Side-chain changes in an antibody Fv against the ribonuclease P protein

An arginine on a target loop is the most distinctive residue of this site: both antibody chains gather around it, offering a salt bridge, a hydrogen bond and nonpolar packing. The target is the ribonuclease P protein component from Bacillota. Every structure and outcome here is a model's prediction, not an experimental measurement.

Target sequence: MEAANRLRKNEDFRKVYKEGNSIANKLLILYIKKNAFDYNRAGFTVSKKVGKSVIRSKVKRRMRESYRLNDSKLLQGYDLVFVARQGCNEATFQEIESALLHLIGKKKLLKK

Starting Fv: VH: QITLKESGPTLVKPTQTLTLTCTVSGFSLEDYNVHWIRQPPGKALEWLGVIYMGGYKKYNAAFMSRLTITKDNSKNQVVLTMNNMDPVDTATYYCARREVFILALDYWGQGTLVTVSS VL: DIQMTQSPSSLSASVGDRVTITCKASQDIYNILAWYQQKPGKAPKLLIYDASIRETGVPDRFSGSGYGTDFTFTISSLQPEDIATYFCQQGLELPYTFGQGTKLEIK

Predicted starting complex, target first:
Amino acid sequence: MEAANRLRKNEDFRKVYKEGNSIANKLLILYIKKNAFDYNRAGFTVSKKVGKSVIRSKVKRRMRESYRLNDSKLLQGYDLVFVARQGCNEATFQEIESALLHLIGKKKLLKK
Amino acid sequence: QITLKESGPTLVKPTQTLTLTCTVSGFSLEDYNVHWIRQPPGKALEWLGVIYMGGYKKYNAAFMSRLTITKDNSKNQVVLTMNNMDPVDTATYYCARREVFILALDYWGQGTLVTVSS
Amino acid sequence: DIQMTQSPSSLSASVGDRVTITCKASQDIYNILAWYQQKPGKAPKLLIYDASIRETGVPDRFSGSGYGTDFTFTISSLQPEDIATYFCQQGLELPYTFGQGTKLEIK
Repeated sequence: MEAANRLRKNEDFRKVYKEGNSIANKLLILYIKKNAFDYNRAGFTVSKKVGKSVIRSKVKRRMRESYRLNDSKLLQGYDLVFVARQGCNEATFQEIESALLHLIGKKKLLKK
Repeated sequence: QITLKESGPTLVKPTQTLTLTCTVSGFSLEDYNVHWIRQPPGKALEWLGVIYMGGYKKYNAAFMSRLTITKDNSKNQVVLTMNNMDPVDTATYYCARREVFILALDYWGQGTLVTVSS
Repeated sequence: DIQMTQSPSSLSASVGDRVTITCKASQDIYNILAWYQQKPGKAPKLLIYDASIRETGVPDRFSGSGYGTDFTFTISSLQPEDIATYFCQQGLELPYTFGQGTKLEIK
């Protein structure tokens, strides 16, 4: 997935947040913005309140891997930022993947 | 030091338009969403609306026909306009902020009481 | 809209007492619930978010718990400065909705 399909810069995350188009569930918050490309870009954020550096890195990798495994199912043309909530520190990979797909479905971003 | 302060008239006559200004300090309106909430005397708080950091707005459906929220980032001001005031709109009006990582309102203004009467 | 029902509406307790306030949501809000303290004539102050996480600077005697629809706020040892109205708020969806409040008085 790589450099082109990933949000990395703070200003790009802020552009997504600015529109306020978000939804939350038990584990995640999803912010979304329509972009000018024919592909999606995804960003992943874990606040220091979720845990120590090792825990935050693990949660971030699980979100990113969950997204990568399901990217082909998504409508394209969106910038997406996934924010981990505190519950992610004890969540399994499957629970994070399920939470990610739930938000994507609620925002109607799945291909028909 | 983070502060929000509501200012405007304390007495409004029925049918008149209320305009309240929330002046913020210690943070940028480009980085935080600002919400308006009111509390009628002796009753629960009511959420009125939000202006997002990018300028988009959402309003409570119960008030959206009478309600406008705007902001000026350079003046650190968020403005609430509410048309056709009625005595039932008598309340203390608050502005409050929210950041993107926490699903709660972390700083509030002290509020301003607006009385609607003849 | 999600309705929040809070009990009791008022409570009188002595310094040192354990105080418990409950809040019930009309539908599942996960743990997306905040507790606020409002002293007479002052702004509401955020004490707890995500049902159980204390905001910075909030004393340890304040705590919260719950998930889904049933939530509890506790003051483990009541202090004189805790005289206030306390209320919950769901933050899952707009419009945000609030409990009607619990007025706490010291005997």

Numbering is sequential along each chain. Binder residues carry VH or VL, and all others, including that arginine, R85, belong to the target. Each design is made from and compared with the reference, the best design so far, which is initially the starting Fv.

The first design is VH G54S/VL E93Y. The glycine, in CDR-H2, forms a backbone-to-backbone hydrogen bond with K18, while the CDR-L3 glutamate has no lasting target contact. For this pair, the model expects binding to fall sharply. It finds no reliable pose. Glycine may allow a backbone shape that serine strains, but the two changes cannot be separated.

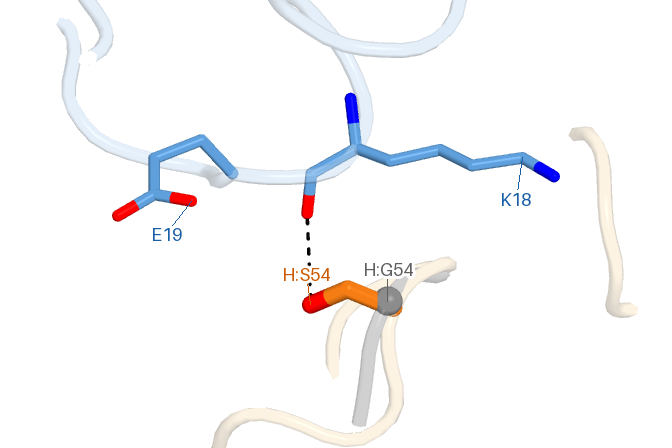
VH G54S near K18 and E19, with the old residue gray, the new one orange and target residues blue. Each close-up shows one of several predicted models, with close polar atoms joined by dashes; a bond that most other predictions lack is treated as absent in the text.

In VL I32M/Y49A, the original CDR-L1 isoleucine rests against R85 and the framework tyrosine grazes K49. The variant is predicted to be a far worse binder than the reference. Its placement is uncertain, and either a more flexible neighbor for R85 or the lost ring could be responsible.

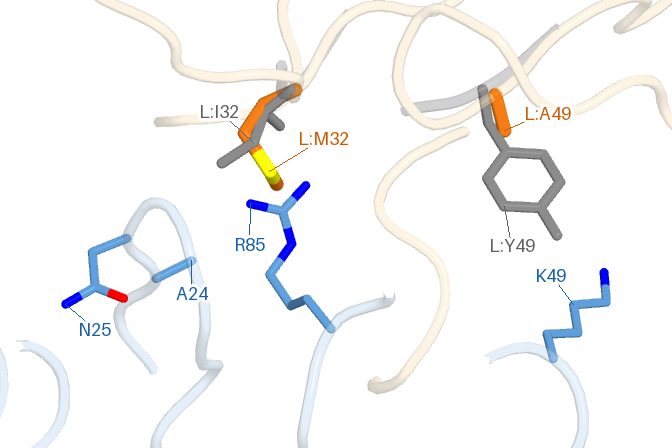
VL I32M/Y49A laid onto the reference pose, with A24, N25, K49 and R85.

VH Y52L replaces a CDR-H2 tyrosine lying against G20. The change is predicted to be neutral for binding. Leucine covers the same loop glycine, which suggests that this contact does not need an aromatic ring.

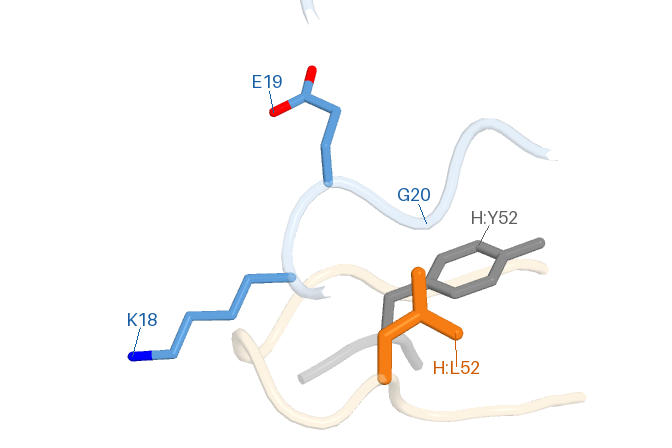
VH Y52L beside K18, E19 and G20.

VH V100I/VL D50E adds one carbon to each side chain. The CDR-H3 valine contacts Y17 and Y31 and hydrogen-bonds to Y31 through its backbone, while the CDR-L2 aspartate forms a salt bridge with R85. With both changes in place, predicted binding is much weaker. No dependable pose emerges. Since the chemistry is conserved, at least one position seems sensitive to size.

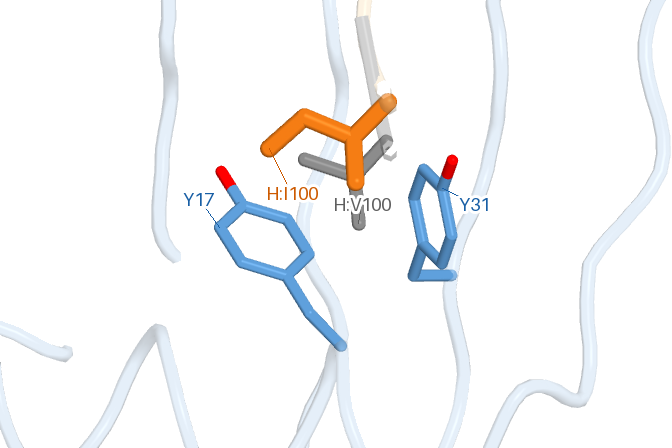
VH V100I with Y17 and Y31.

VH L103F/VL Y49D alters the CDR-H3 leucine that sits against I29 and R85, along with the tyrosine near K49. The model expects binding to drop steeply. Phenylalanine meets A24 and I29 but leaves R85, and aspartate only brushes K49. Meanwhile Y31 loses its hydrogen bond to VH R98 and its packing with VH V100, so the larger ring may be displacing CDR-H3.

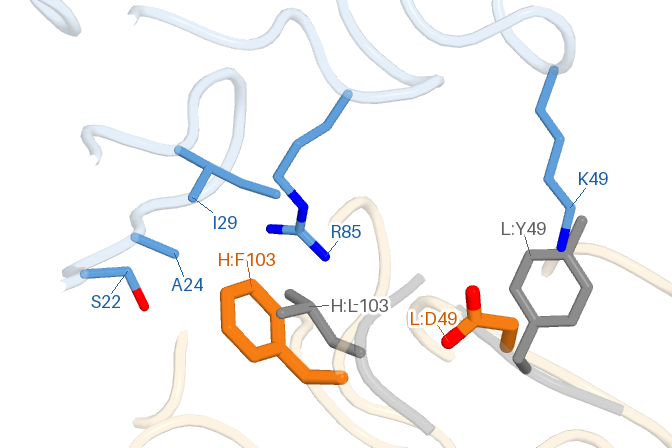
VH L103F/VL Y49D among A24, I29, K49 and R85.

VH M53Q/V100W changes two neighbors of Y17: the CDR-H2 methionine, which also touches K18, and the valine, which also touches Y31. This variant is modelled as a much poorer binder than the reference. It cannot be placed with confidence. Tryptophan plausibly crowds the two tyrosines, though glutamine may contribute.

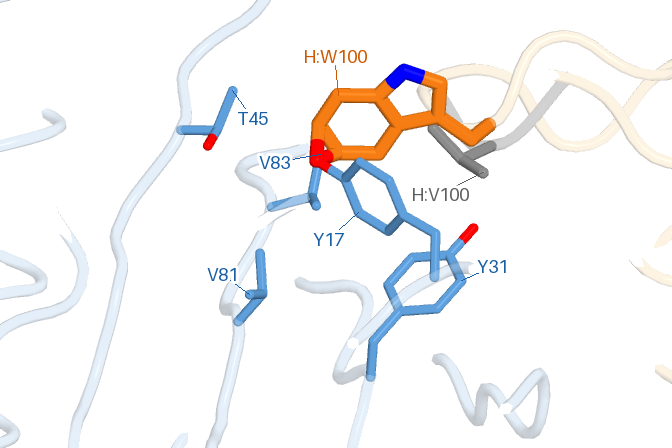
VH V100W with Y17, Y31, T45 and V83.

VL N31I replaces a CDR-L1 asparagine that hydrogen-bonds to R85. The change is computed to be strongly unfavorable for binding. The pose is unresolved, but isoleucine's side chain cannot accept a hydrogen bond, a likely cost beside an arginine.

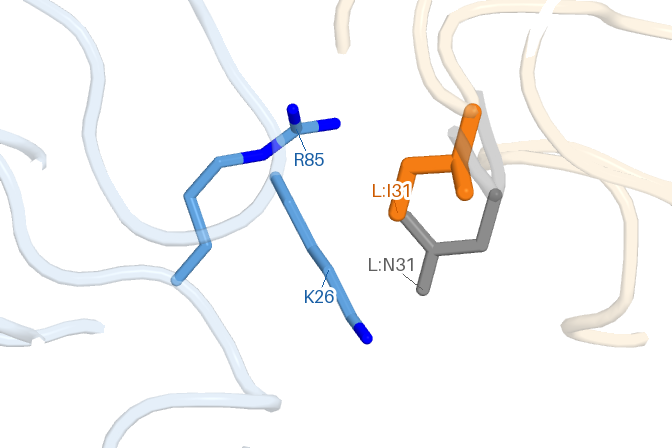
VL N31I near K26 and R85.

VH M53Q now appears alone, removing the methionine that lies across Y17 and K18. With it in place, predicted binding is weaker than for the reference. Glutamine keeps K18 but loses Y17, probably because a polar amide suits the ring less well. The milder loss implies that VH V100W adds its own penalty in the earlier pair.

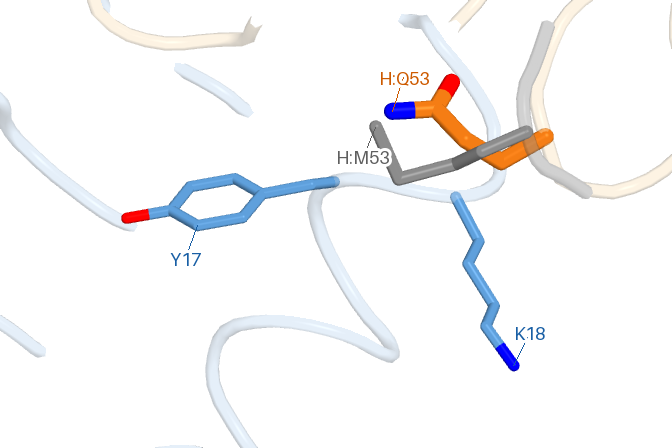
VH M53Q beside Y17 and K18.

VH E30D shortens a CDR-H1 glutamate whose backbone hydrogen-bonds to R14. The model expects binding to hold. Aspartate makes no persistent target contact, so that bond appears to contribute little. The starting Fv remains the reference.

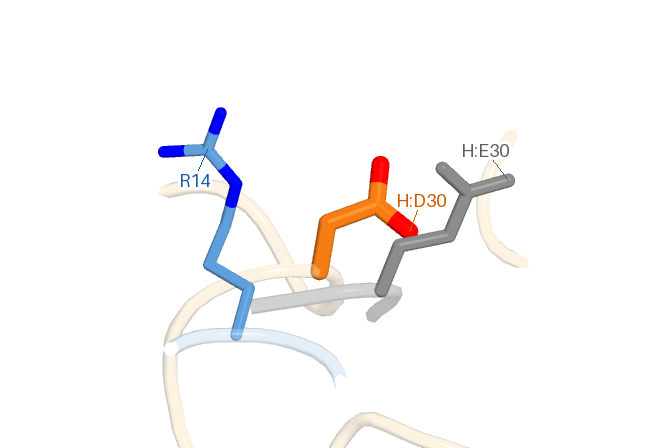
VH E30D near R14.

VH Y52T/Y56R replaces two CDR-H2 tyrosines, which lean on G20 and E19 respectively. The variant is predicted to be a better binder than the reference. Threonine hydrogen-bonds to the K18 backbone, arginine lies along E19 and forms a salt bridge with it, and VH F101 gains contact with Y17. Polar partners may suit this end of the helix, although neither change can be credited alone. Both are carried forward.

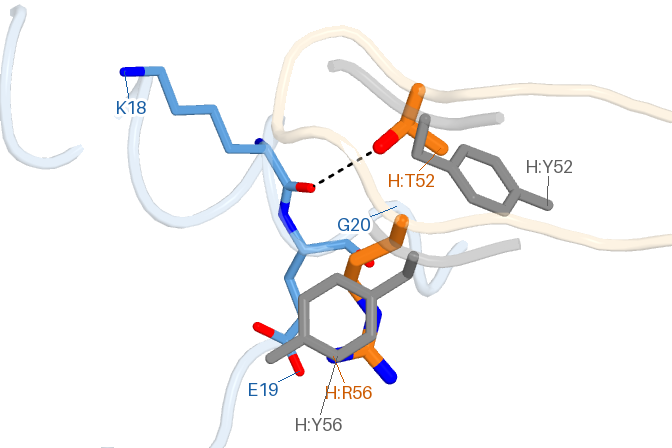
VH Y52T/Y56R with K18, E19 and G20.

VH I102D changes a CDR-H3 isoleucine that scarcely reaches K49. It is predicted to be favorable for binding. Aspartate settles against the lysine in a salt bridge, and VH L103 picks up A24. The charge pair apparently outweighs the lost hydrogen bonds from VH R98 to Y31 and VL Y49 to K49, and the lost packing of VH V100 against Y31. This design becomes the reference.

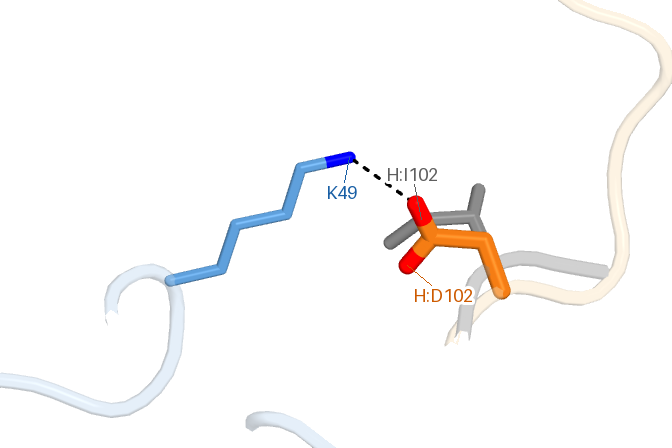
VH I102D beside K49.

VH L103Y replaces the leucine now nestled among A24, I29 and R85. With tyrosine there, modelled binding is far weaker. The model settles on no clear pose. Together with the phenylalanine design, this suggests a space poorly shaped for an aromatic ring.

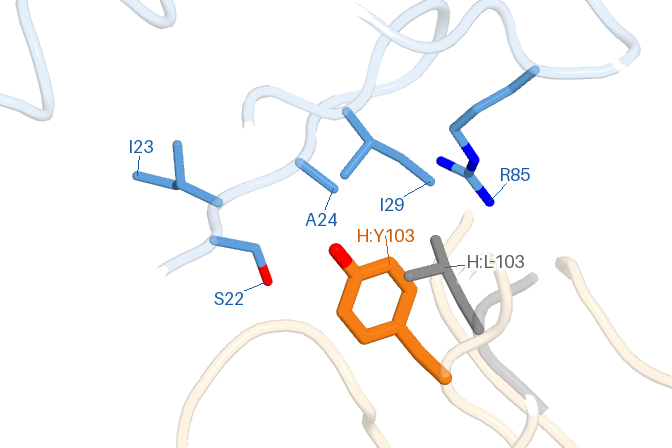
VH L103Y among S22, A24, I29 and R85.

VL I32L exchanges the isoleucine against R85 for its isomer. The model expects a large fall in binding. Leucine still touches R85, but VH L103 loses A24. Moving the side-chain branch may disturb neighboring packing, though the contacts hardly explain so large an effect.

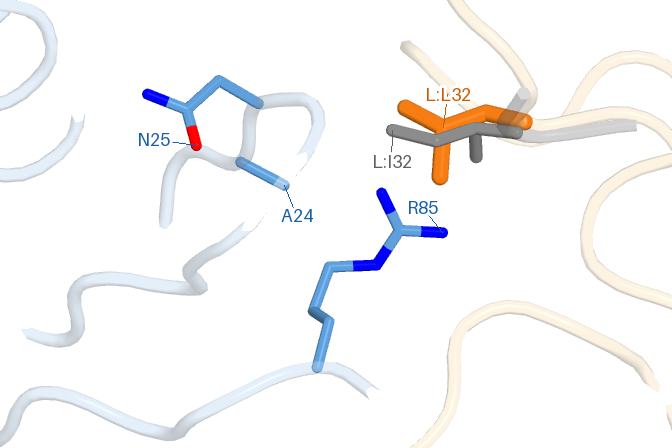
VL I32L with A24, N25 and R85.

VH D31Q/R98V removes a CDR-H1 aspartate salt-bridged to R14 and a CDR-H3 arginine that now only skims Y31. This variant is predicted to bind far less well than the reference. No trustworthy pose is found. Losing the charge pair is one plausible cause, and the binder's arginine may also support its own loop.

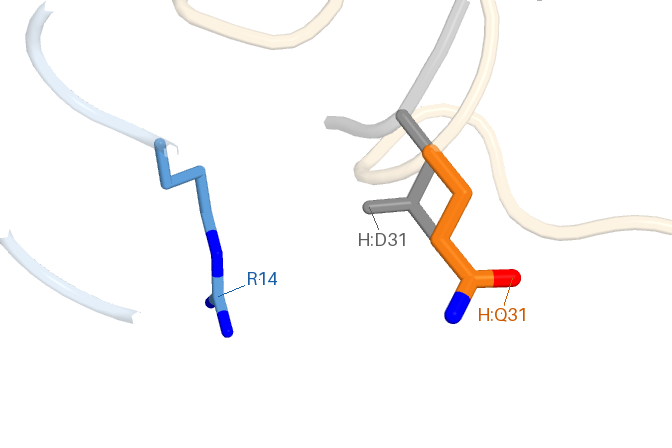
VH D31Q near R14.

VH F101L/VL Y49R changes the CDR-H3 phenylalanine covering Y17, T45 and V83, and the framework tyrosine lightly touching K49 and Q86. The pair is computed to be favorable for binding. Leucine keeps the ring's partners, while arginine hydrogen-bonds to Q86 despite the like charge of K49 nearby. The gain could come from an easier fit, the new bond or both. Both changes join the reference.

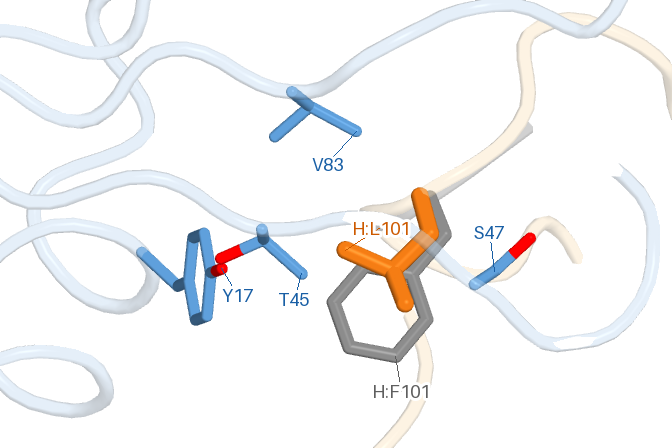
VH F101L with Y17, T45, S47 and V83.

VL Y30D/D50W replaces the CDR-L1 tyrosine resting on N25 and K26 and the aspartate paired with R85. With these changes, expected binding is much weaker than for the reference. The complex is poorly defined. Lost packing, a lost salt bridge and tryptophan's bulk are all possible causes.

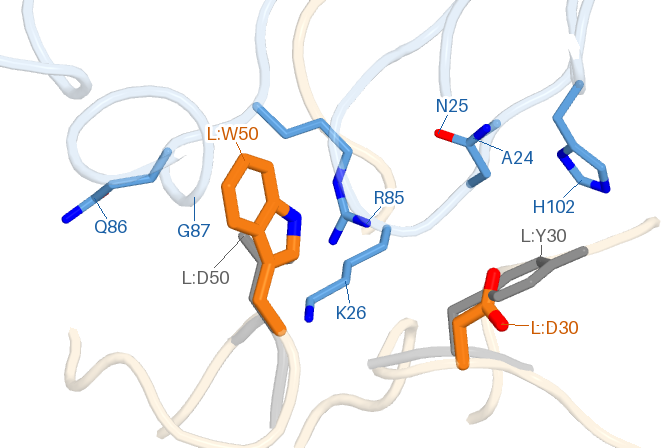
VL Y30D/D50W laid onto the reference pose, with N25, K26, R85 and Q86.

VH R56S trims the arginine that lies along E19 and pairs with its charge. The model expects binding to stay about level. Serine makes only glancing contact with K18 and E19, so the salt bridge seems dispensable. The earlier CDR-H2 gain may owe more to threonine or to removing a tyrosine. The reference keeps its arginine.

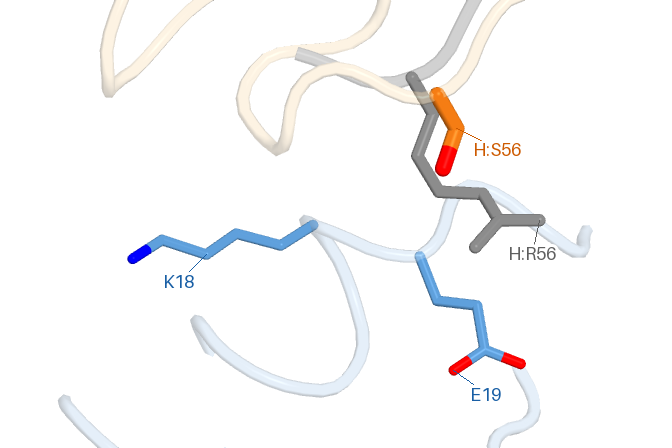
VH R56S beside K18 and E19.

VL D50R reverses the charge of the aspartate bridging to R85. The variant is predicted to be a far worse binder than the reference. It has no convincing pose, most likely because two positive side chains would meet where opposite charges attract in the reference.

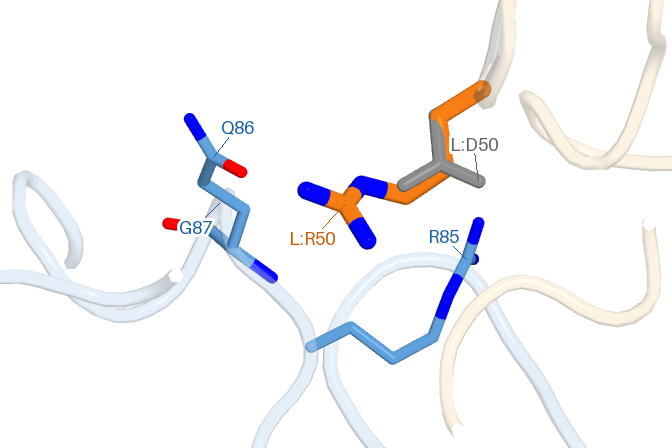
VL D50R laid onto the reference pose, with R85, Q86 and G87.

The best design overall carries VH Y52T/Y56R/F101L/I102D and VL Y49R. It is predicted to bind far better than the start, with a confidently modelled interface.

Final Fv: VH: QITLKESGPTLVKPTQTLTLTCTVSGFSLEDYNVHWIRQPPGKALEWLGVITMGGRKKYNAAFMSRLTITKDNSKNQVVLTMNNMDPVDTATYYCARREVLDLALDYWGQGTLVTVSS VL: DIQMTQSPSSLSASVGDRVTITCKASQDIYNILAWYQQKPGKAPKLLIRDASIRETGVPDRFSGSGYGTDFTFTISSLQPEDIATYFCQQGLELPYTFGQGTKLEIK

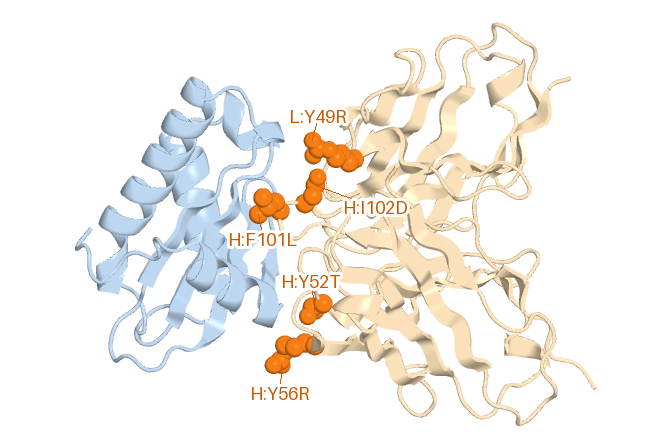
The whole final complex, with the target pale blue, the binder pale orange and side chains that differ from the start as orange spheres.

The predictions favor a closely fitted surround for R85: an aspartate at VL 50, a hydrogen-bonding asparagine at VL 31, isoleucine at VL 32 and leucine at VH 103. Across Y17 and the neighboring strands they favor moderately sized nonpolar side chains, namely VH M53, VH V100 and VH L101. An acid at VH 102 suits K49, and the best design also keeps VH D31 opposite R14 and VL Y30 against N25 and K26, though those two are changed only in pairs.

VH T52 and VL R49 add hydrogen bonds, each as half of a favorable pair, while VH 30 and VH 56 appear more forgiving. The predictions argue against aromatic rings at VH 103, a polar amide at VH 53, a positive charge at VL 50 and probably extra bulk at VH 100. Around R85, even a swap between isomers can be costly for predicted binding.